User: What surface does this minibinder cover on large ribosomal subunit protein eL13 from Sulfurisphaera tokodaii?

Target: MVEPIVKRPHYRFEIRKKDTKIGKGFSLKELKESGFSVQEAKKLRVRIDKRRKTSYPENVEVLKKLKEQLQQKKQAQ

Starting binder: HNHHYEEELEQEAIEALMHMHYVSIMAVRELKKKGAKDAVARVNKIADDADLAANNAQSYKEQISIYDDATQDVIMIAEAVLDADQ

Predicted complex (target, then binder):
Amino acid sequence: MVEPIVKRPHYRFEIRKKDTKIGKGFSLKELKESGFSVQEAKKLRVRIDKRRKTSYPENVEVLKKLKEQLQQKKQAQ
Amino acid sequence: HNHHYEEELEQEAIEALMHMHYVSIMAVRELKKKGAKDAVARVNKIADDADLAANNAQSYKEQISIYDDATQDVIMIAEAVLDADQ
């Protein structure tokens, strides 16, 4: 088991799962902009925050990377 | 139910993938502000290599380890460079 990232005084950035802007989940706008359907996200148990209306470009990019990785697994099989 | 345990590991692997890419994106953003082009290239290579290794992984546990290790490497590179004067 990999140890969690130990909290440090982060004067540049703090990098933990709970401290990311994807905290409660991705917005519907972020899913749409990344090309994810809500059905796909639910199958993968990706968290969705239906209340949040913002779209952060870093979150969209993360979802695109996830989609690319899933597509490569389908091709390699 | 081995099926339920496997779904939990799959979810954990997806979260590790997303966390590693988020960390890498944020690190690259800060490294670019510093003009640390070599560090940016190193971070991007770590992220790409992690995705390639994960494609060849035999289990979700292996995928989780790959992404968590890559996350630590990215943090180490970013903190080492961002703490240095330029």

Advisor: It covers a hydrophobic patch formed by target Phe26, Leu44, Val62 and Leu66, bordered by charged Arg45 and Glu58. The binder's first helix lies across it, the second meets target Gln69, and the third reaches the loop around target Phe13. All structures and outcomes here are computed, not measured.

User: Taking the starting binder as the reference, what does the substitution Q11H do?

Advisor: Binder Gln11, in the first helix, rests against target Arg45 and hydrogen-bonds to its backbone. The candidate slightly outperforms in silico and becomes the reference. Histidine keeps the packing without that bond, while the binder shifts and its Glu8 gains a salt bridge to target Arg45, which may explain the edge.

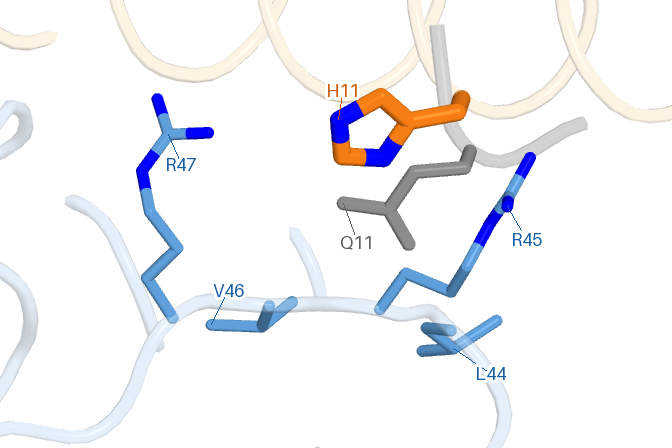
Q11H beside target Arg45, with the old side chain gray, the new one orange and target residues blue. Each close-up shows one of several predicted models, with close polar atoms joined by dashes; the text goes by what most predictions agree on, which may be fewer bonds.

User: What about H21I, Y22A and N55D?

Advisor: Binder His21 touches target Lys65, Tyr22 meets target Ile22, Glu58 and Val62, and Asn55 hydrogen-bonds to target Gln69 and Gln72. The predicted effect is negative. Isoleucine adds target Val62 and Leu66, but alanine loses Glu58, and aspartate trades the hydrogen bonds for a salt bridge to target Lys73. Losing the aromatic ring may contribute.

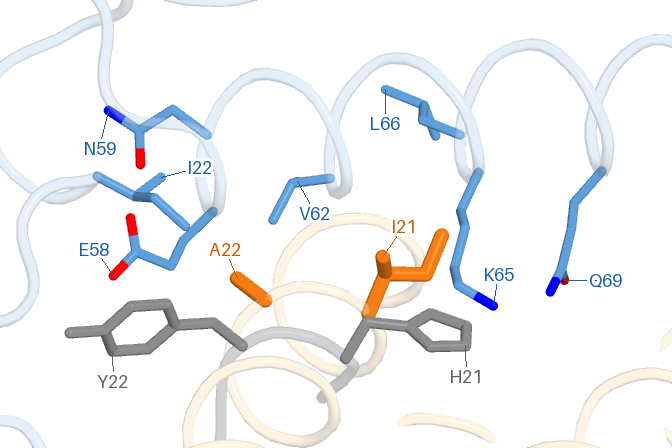
Y22A and H21I near target Glu58, Val62 and Lys65.

User: And H11Q, M18I and E79Q?

Advisor: Binder His11 contacts target Arg45, Met18 sits in the hydrophobic patch, and Glu79 meets target Tyr11. This candidate is predicted to bind more weakly. The shorter, branched isoleucine misses target Leu66, and binder Glu8 loses its salt bridge; either could matter.

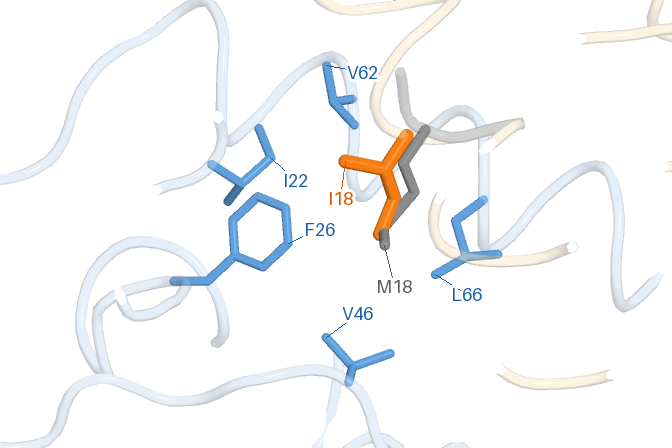
M18I among target Phe26, Val62 and Leu66.

User: How does I75K fare?

Advisor: Binder Ile75, in the third helix, has no stable partner in the reference. Predicted binding is essentially unchanged, so the reference stays. Lysine reaches target Ile5 and the backbone of Pro4, contacts that apparently add little.

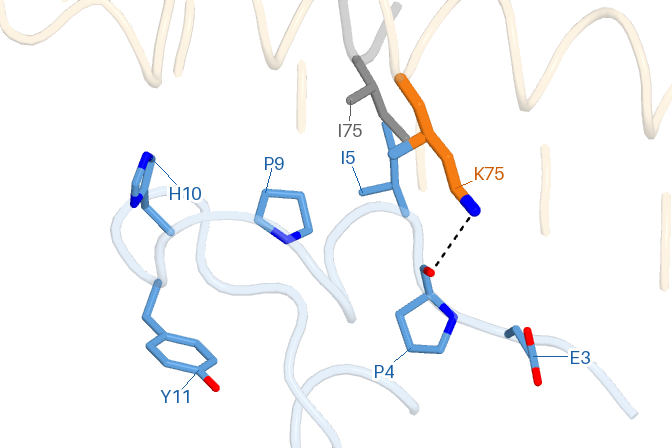
I75K near target Pro4 and Ile5.

User: What happens with H19R, M26H and D83M?

Advisor: Binder His19 lacks a lasting contact, Met26 touches target Phe13 and Glu58, and Asp83 grazes target Tyr11. The candidate roughly ties in silico and is not kept. Arginine bonds to target Pro4's backbone, histidine retains only Glu58, and methionine meets target His10. Gains and losses may cancel.

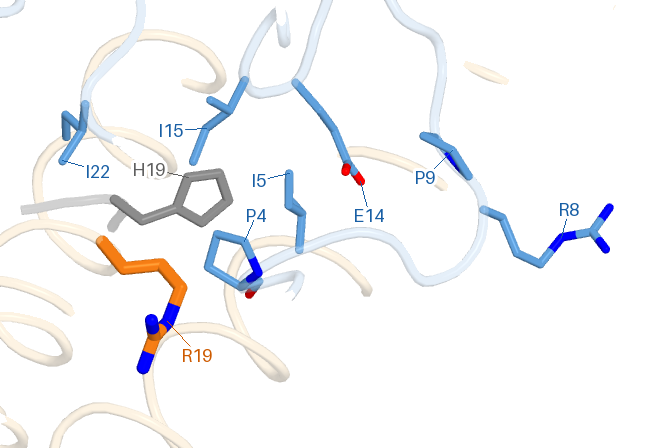
H19R near target Pro4 and Ile5.

User: Suppose H11Q and M18I come with H21L?

Advisor: Binder His11, Met18 and His21 contact target Arg45, the hydrophobic patch and Lys65, respectively. The predicted effect is neutral, leaving the reference in place. Glutamine bonds to target Arg45's backbone, isoleucine reaches Leu66 this time, and leucine spans target Val62, Lys65 and Leu66. That packing may offset contacts lost by binder Glu8 and Ile14, although binder Ile21 packs similarly in a candidate that underperforms.

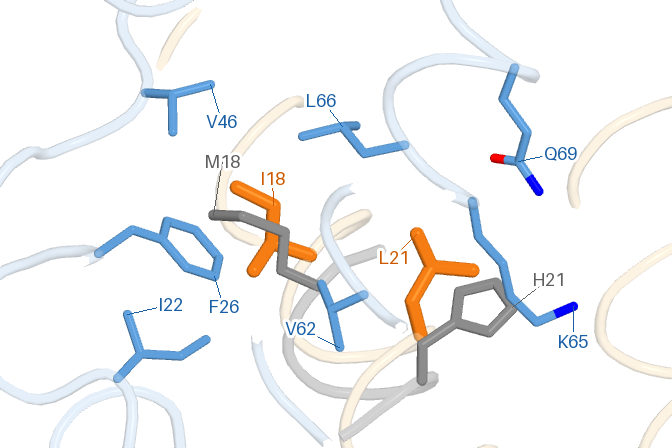
M18I and H21L near target Phe26, Lys65 and Leu66.

User: What do R29N, E79L and D83F do?

Advisor: Binder Arg29 forms a salt bridge with target Glu58, while Glu79 and Asp83 lie by target Tyr11. Together the substitutions are predicted to diminish binding. Leucine and phenylalanine find the target's N-terminal stretch around Ile5, but asparagine, short and uncharged, loses the bridge, a plausible cause.

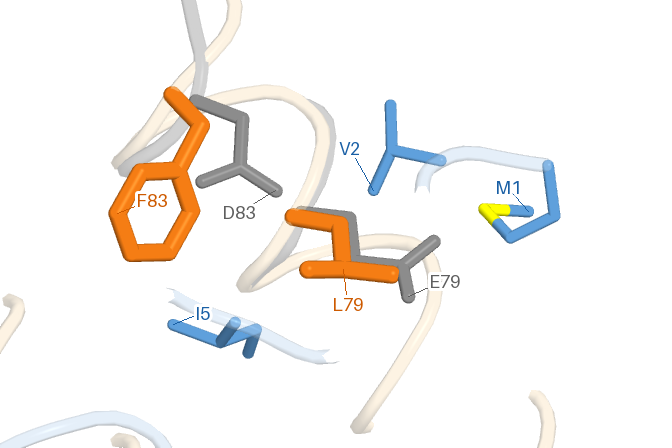
E79L and D83F near target Met1, Val2 and Ile5, with the old binder laid onto the new pose.

User: And R29E alone?

Advisor: This replaces the same partner of target Glu58, and the candidate underperforms in silico. Glutamate finds no stable contact, and binder Ile25 and Met26 also leave Glu58. Like charges probably repel here, and this lone substitution supports a role for the arginine.

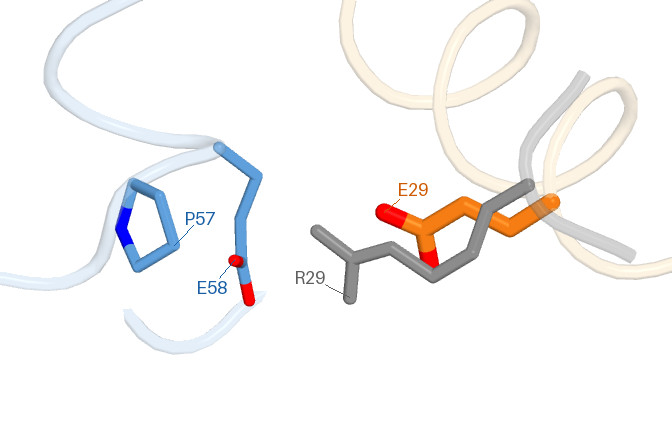
R29E beside target Pro57 and Glu58.

User: How about E15Q, I75K, E79R and D83F?

Advisor: Binder Glu15 and Ile75 have no consistent partners; Glu79 touches target Tyr11, which Asp83 only brushes. The candidate is predicted to bind more tightly and becomes the reference. The new side chains merely skim the target, near Arg45, Lys17 and Arg12, so contacts do not explain the gain, and no single substitution earns the credit.

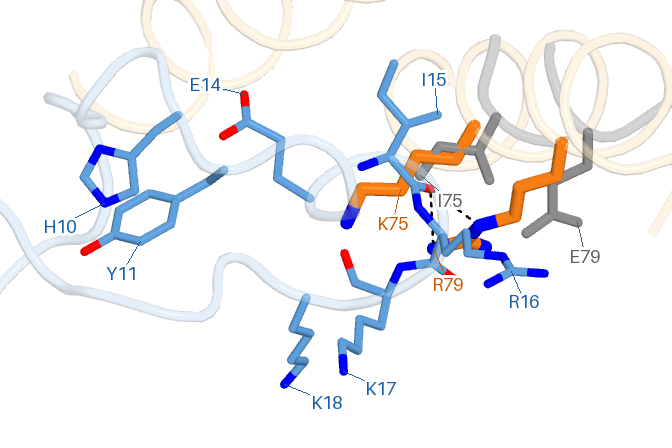
I75K and E79R near target Glu14, Ile15 and Lys17.

User: What follows from H11Q, D51L, R79E and F83D?

Advisor: Binder His11 now hydrogen-bonds to target Lys43 and Arg45 and leans on Leu44. Binder Asp51 bonds through its backbone to target Gln69, while Arg79 and Phe83 graze the target loop. The predicted effect is strongly negative. Those hydrogen bonds vanish, and binder Ile14 and Leu17 lose target Leu66. A new salt bridge from binder Asp83 to target Arg8 apparently cannot compensate.

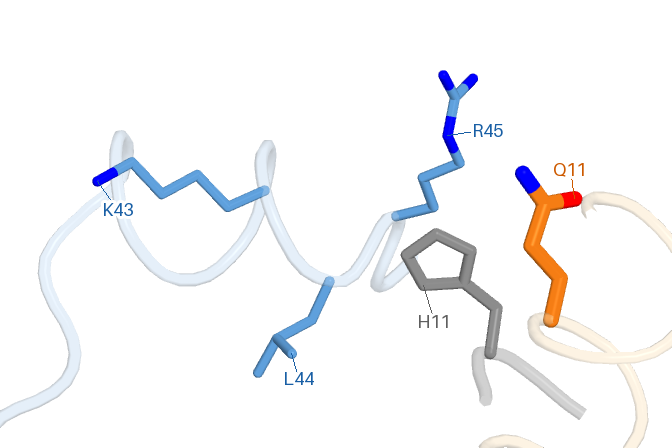
H11Q beside target Lys43, Leu44 and Arg45.

User: And H11Q, Q15E, R29K and R79E?

Advisor: Binder His11 holds target Arg45, Gln15 brushes it, Arg29 pairs with target Glu58, and Arg79 skims target Lys17. This combination underperforms in silico. Binder Glu79 gains target Tyr11 and Arg12, but glutamine lacks histidine's hydrogen bonds and lysine misses Glu58. Positive charge may be insufficient without arginine's reach and geometry.

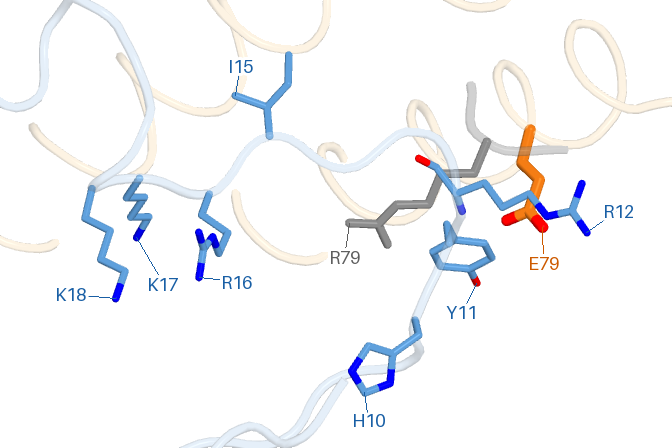
R79E near target Tyr11, Arg12 and Lys17.

User: What about E8S, Q15W and M18W?

Advisor: Binder Glu8 pairs with target Arg45, Gln15 lies nearby, and Met18 nestles among target Phe26, Val46, Val62 and Leu66. The candidate is predicted to bind far more weakly. No reliable arrangement emerges, so its contacts are unknown. Tryptophan may overfill the patch, and serine cannot supply the lost charge.

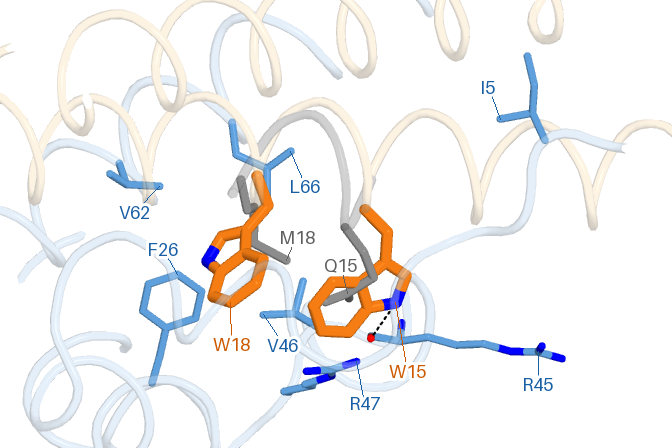
M18W and Q15W with target Phe26, Arg45 and Leu66.

User: How do K45R, N55L and S65R fare?

Advisor: Binder Lys45 and Ser65 make no sustained target contact; Asn55, in the second helix, hydrogen-bonds to target Gln69 and Gln72. The set is predicted to boost binding and joins the reference. Leucine lies along target Gln69, Gln72 and Lys73, and binder Tyr67 gains a hydrogen bond to Gln69. Leucine may suit the carbon stems of these polar side chains, though the arginines, without lasting contacts, could help indirectly.

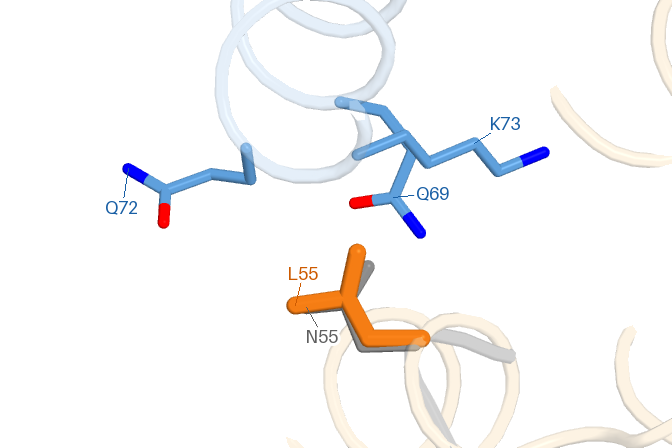
N55L beside target Gln69, Gln72 and Lys73.

User: What happens with H21K, Y22M and F83D?

Advisor: Binder His21 touches target Lys65, Tyr22 meets target Lys21, Glu58 and Val62, and Phe83 now rests on target Tyr11. The predicted effect is negative. Lysine stays against Lys65, methionine keeps Glu58 and Val62, and aspartate bonds to the target loop's backbone. Adjacent positive charges or the missing aromatic rings could be responsible.

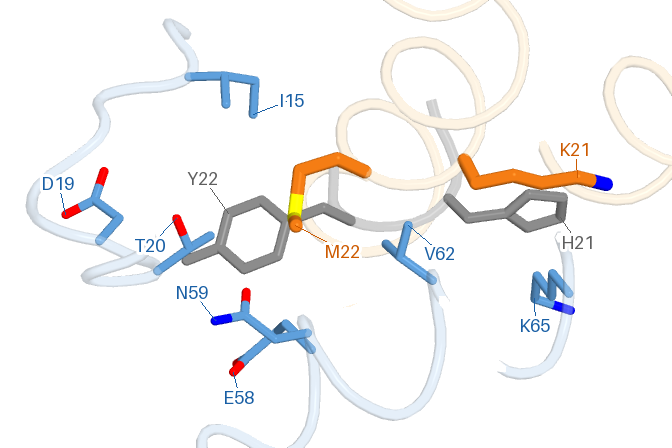
Y22M and H21K near target Glu58, Val62 and Lys65.

User: And E30L, D51A and R79E?

Advisor: Binder Glu30 has no regular partner, Asp51 contacts target Gln69, and Arg79 lies against target Tyr11. The candidate underperforms in silico. Leucine reaches target Phe13 and Ile15, and glutamate pairs with target Arg8. Alanine keeps the backbone bond, but both it and binder Leu55 lose packing against Gln69, which may outweigh those additions.

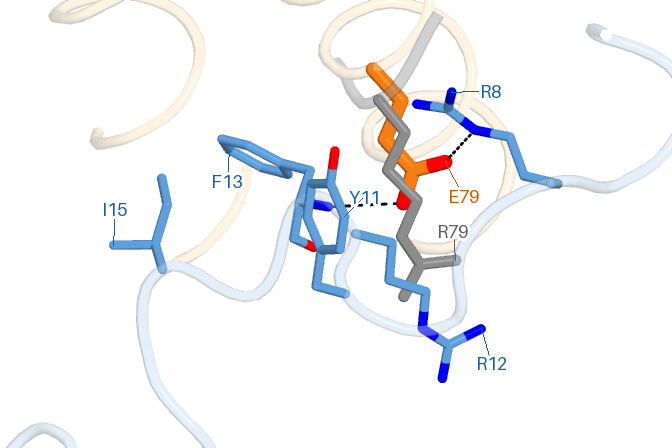
R79E near target Arg8, Arg12 and Phe13.

User: Which design comes out best, and what does this target want?

Advisor: The current reference, carrying Q11H, E15Q, K45R, N55L, S65R, I75K, E79R and D83F, is predicted to bind far more tightly than the start.

Its sequence: HNHHYEEELEHEAIQALMHMHYVSIMAVRELKKKGAKDAVARVNRIADDADLAALNAQSYKEQIRIYDDATQDVKMIARAVLFADQ

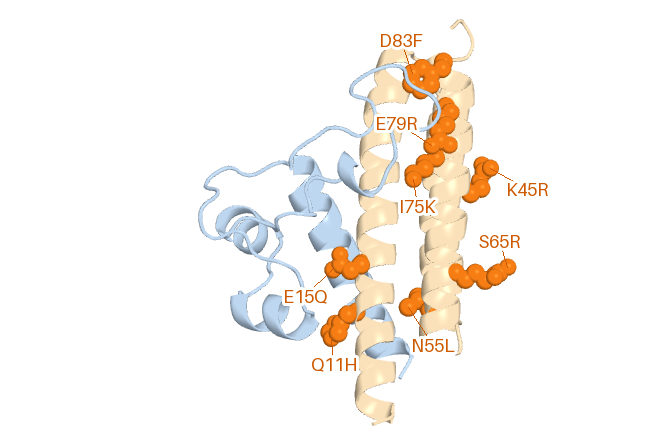
The whole final complex, with the target pale blue, the binder pale orange and side chains that differ from the start as orange spheres.

The predictions favor a first helix that covers the hydrophobic patch with aliphatic Ile14 and Leu17, flexible Met18 and aromatic Tyr22. Polar anchors flank it: binder Glu7, Glu8 and His11 at target Arg45, and binder Arg29 at target Glu58. Of these, only His11 and Arg29 have support from single substitutions.

They also favor binder Asp51, Leu55 and Tyr67 around target Gln69, and binder Arg79 and Phe83 against target Tyr11, though that evidence comes from combined changes. They disfavor replacing binder Arg29, and combinations that put tryptophan at binder positions 15 and 18, remove the ring at 22, or restore acids at 79 or 83. Extra contacts with the target's N-terminal region appear to be a poor trade for the central packing and its anchors.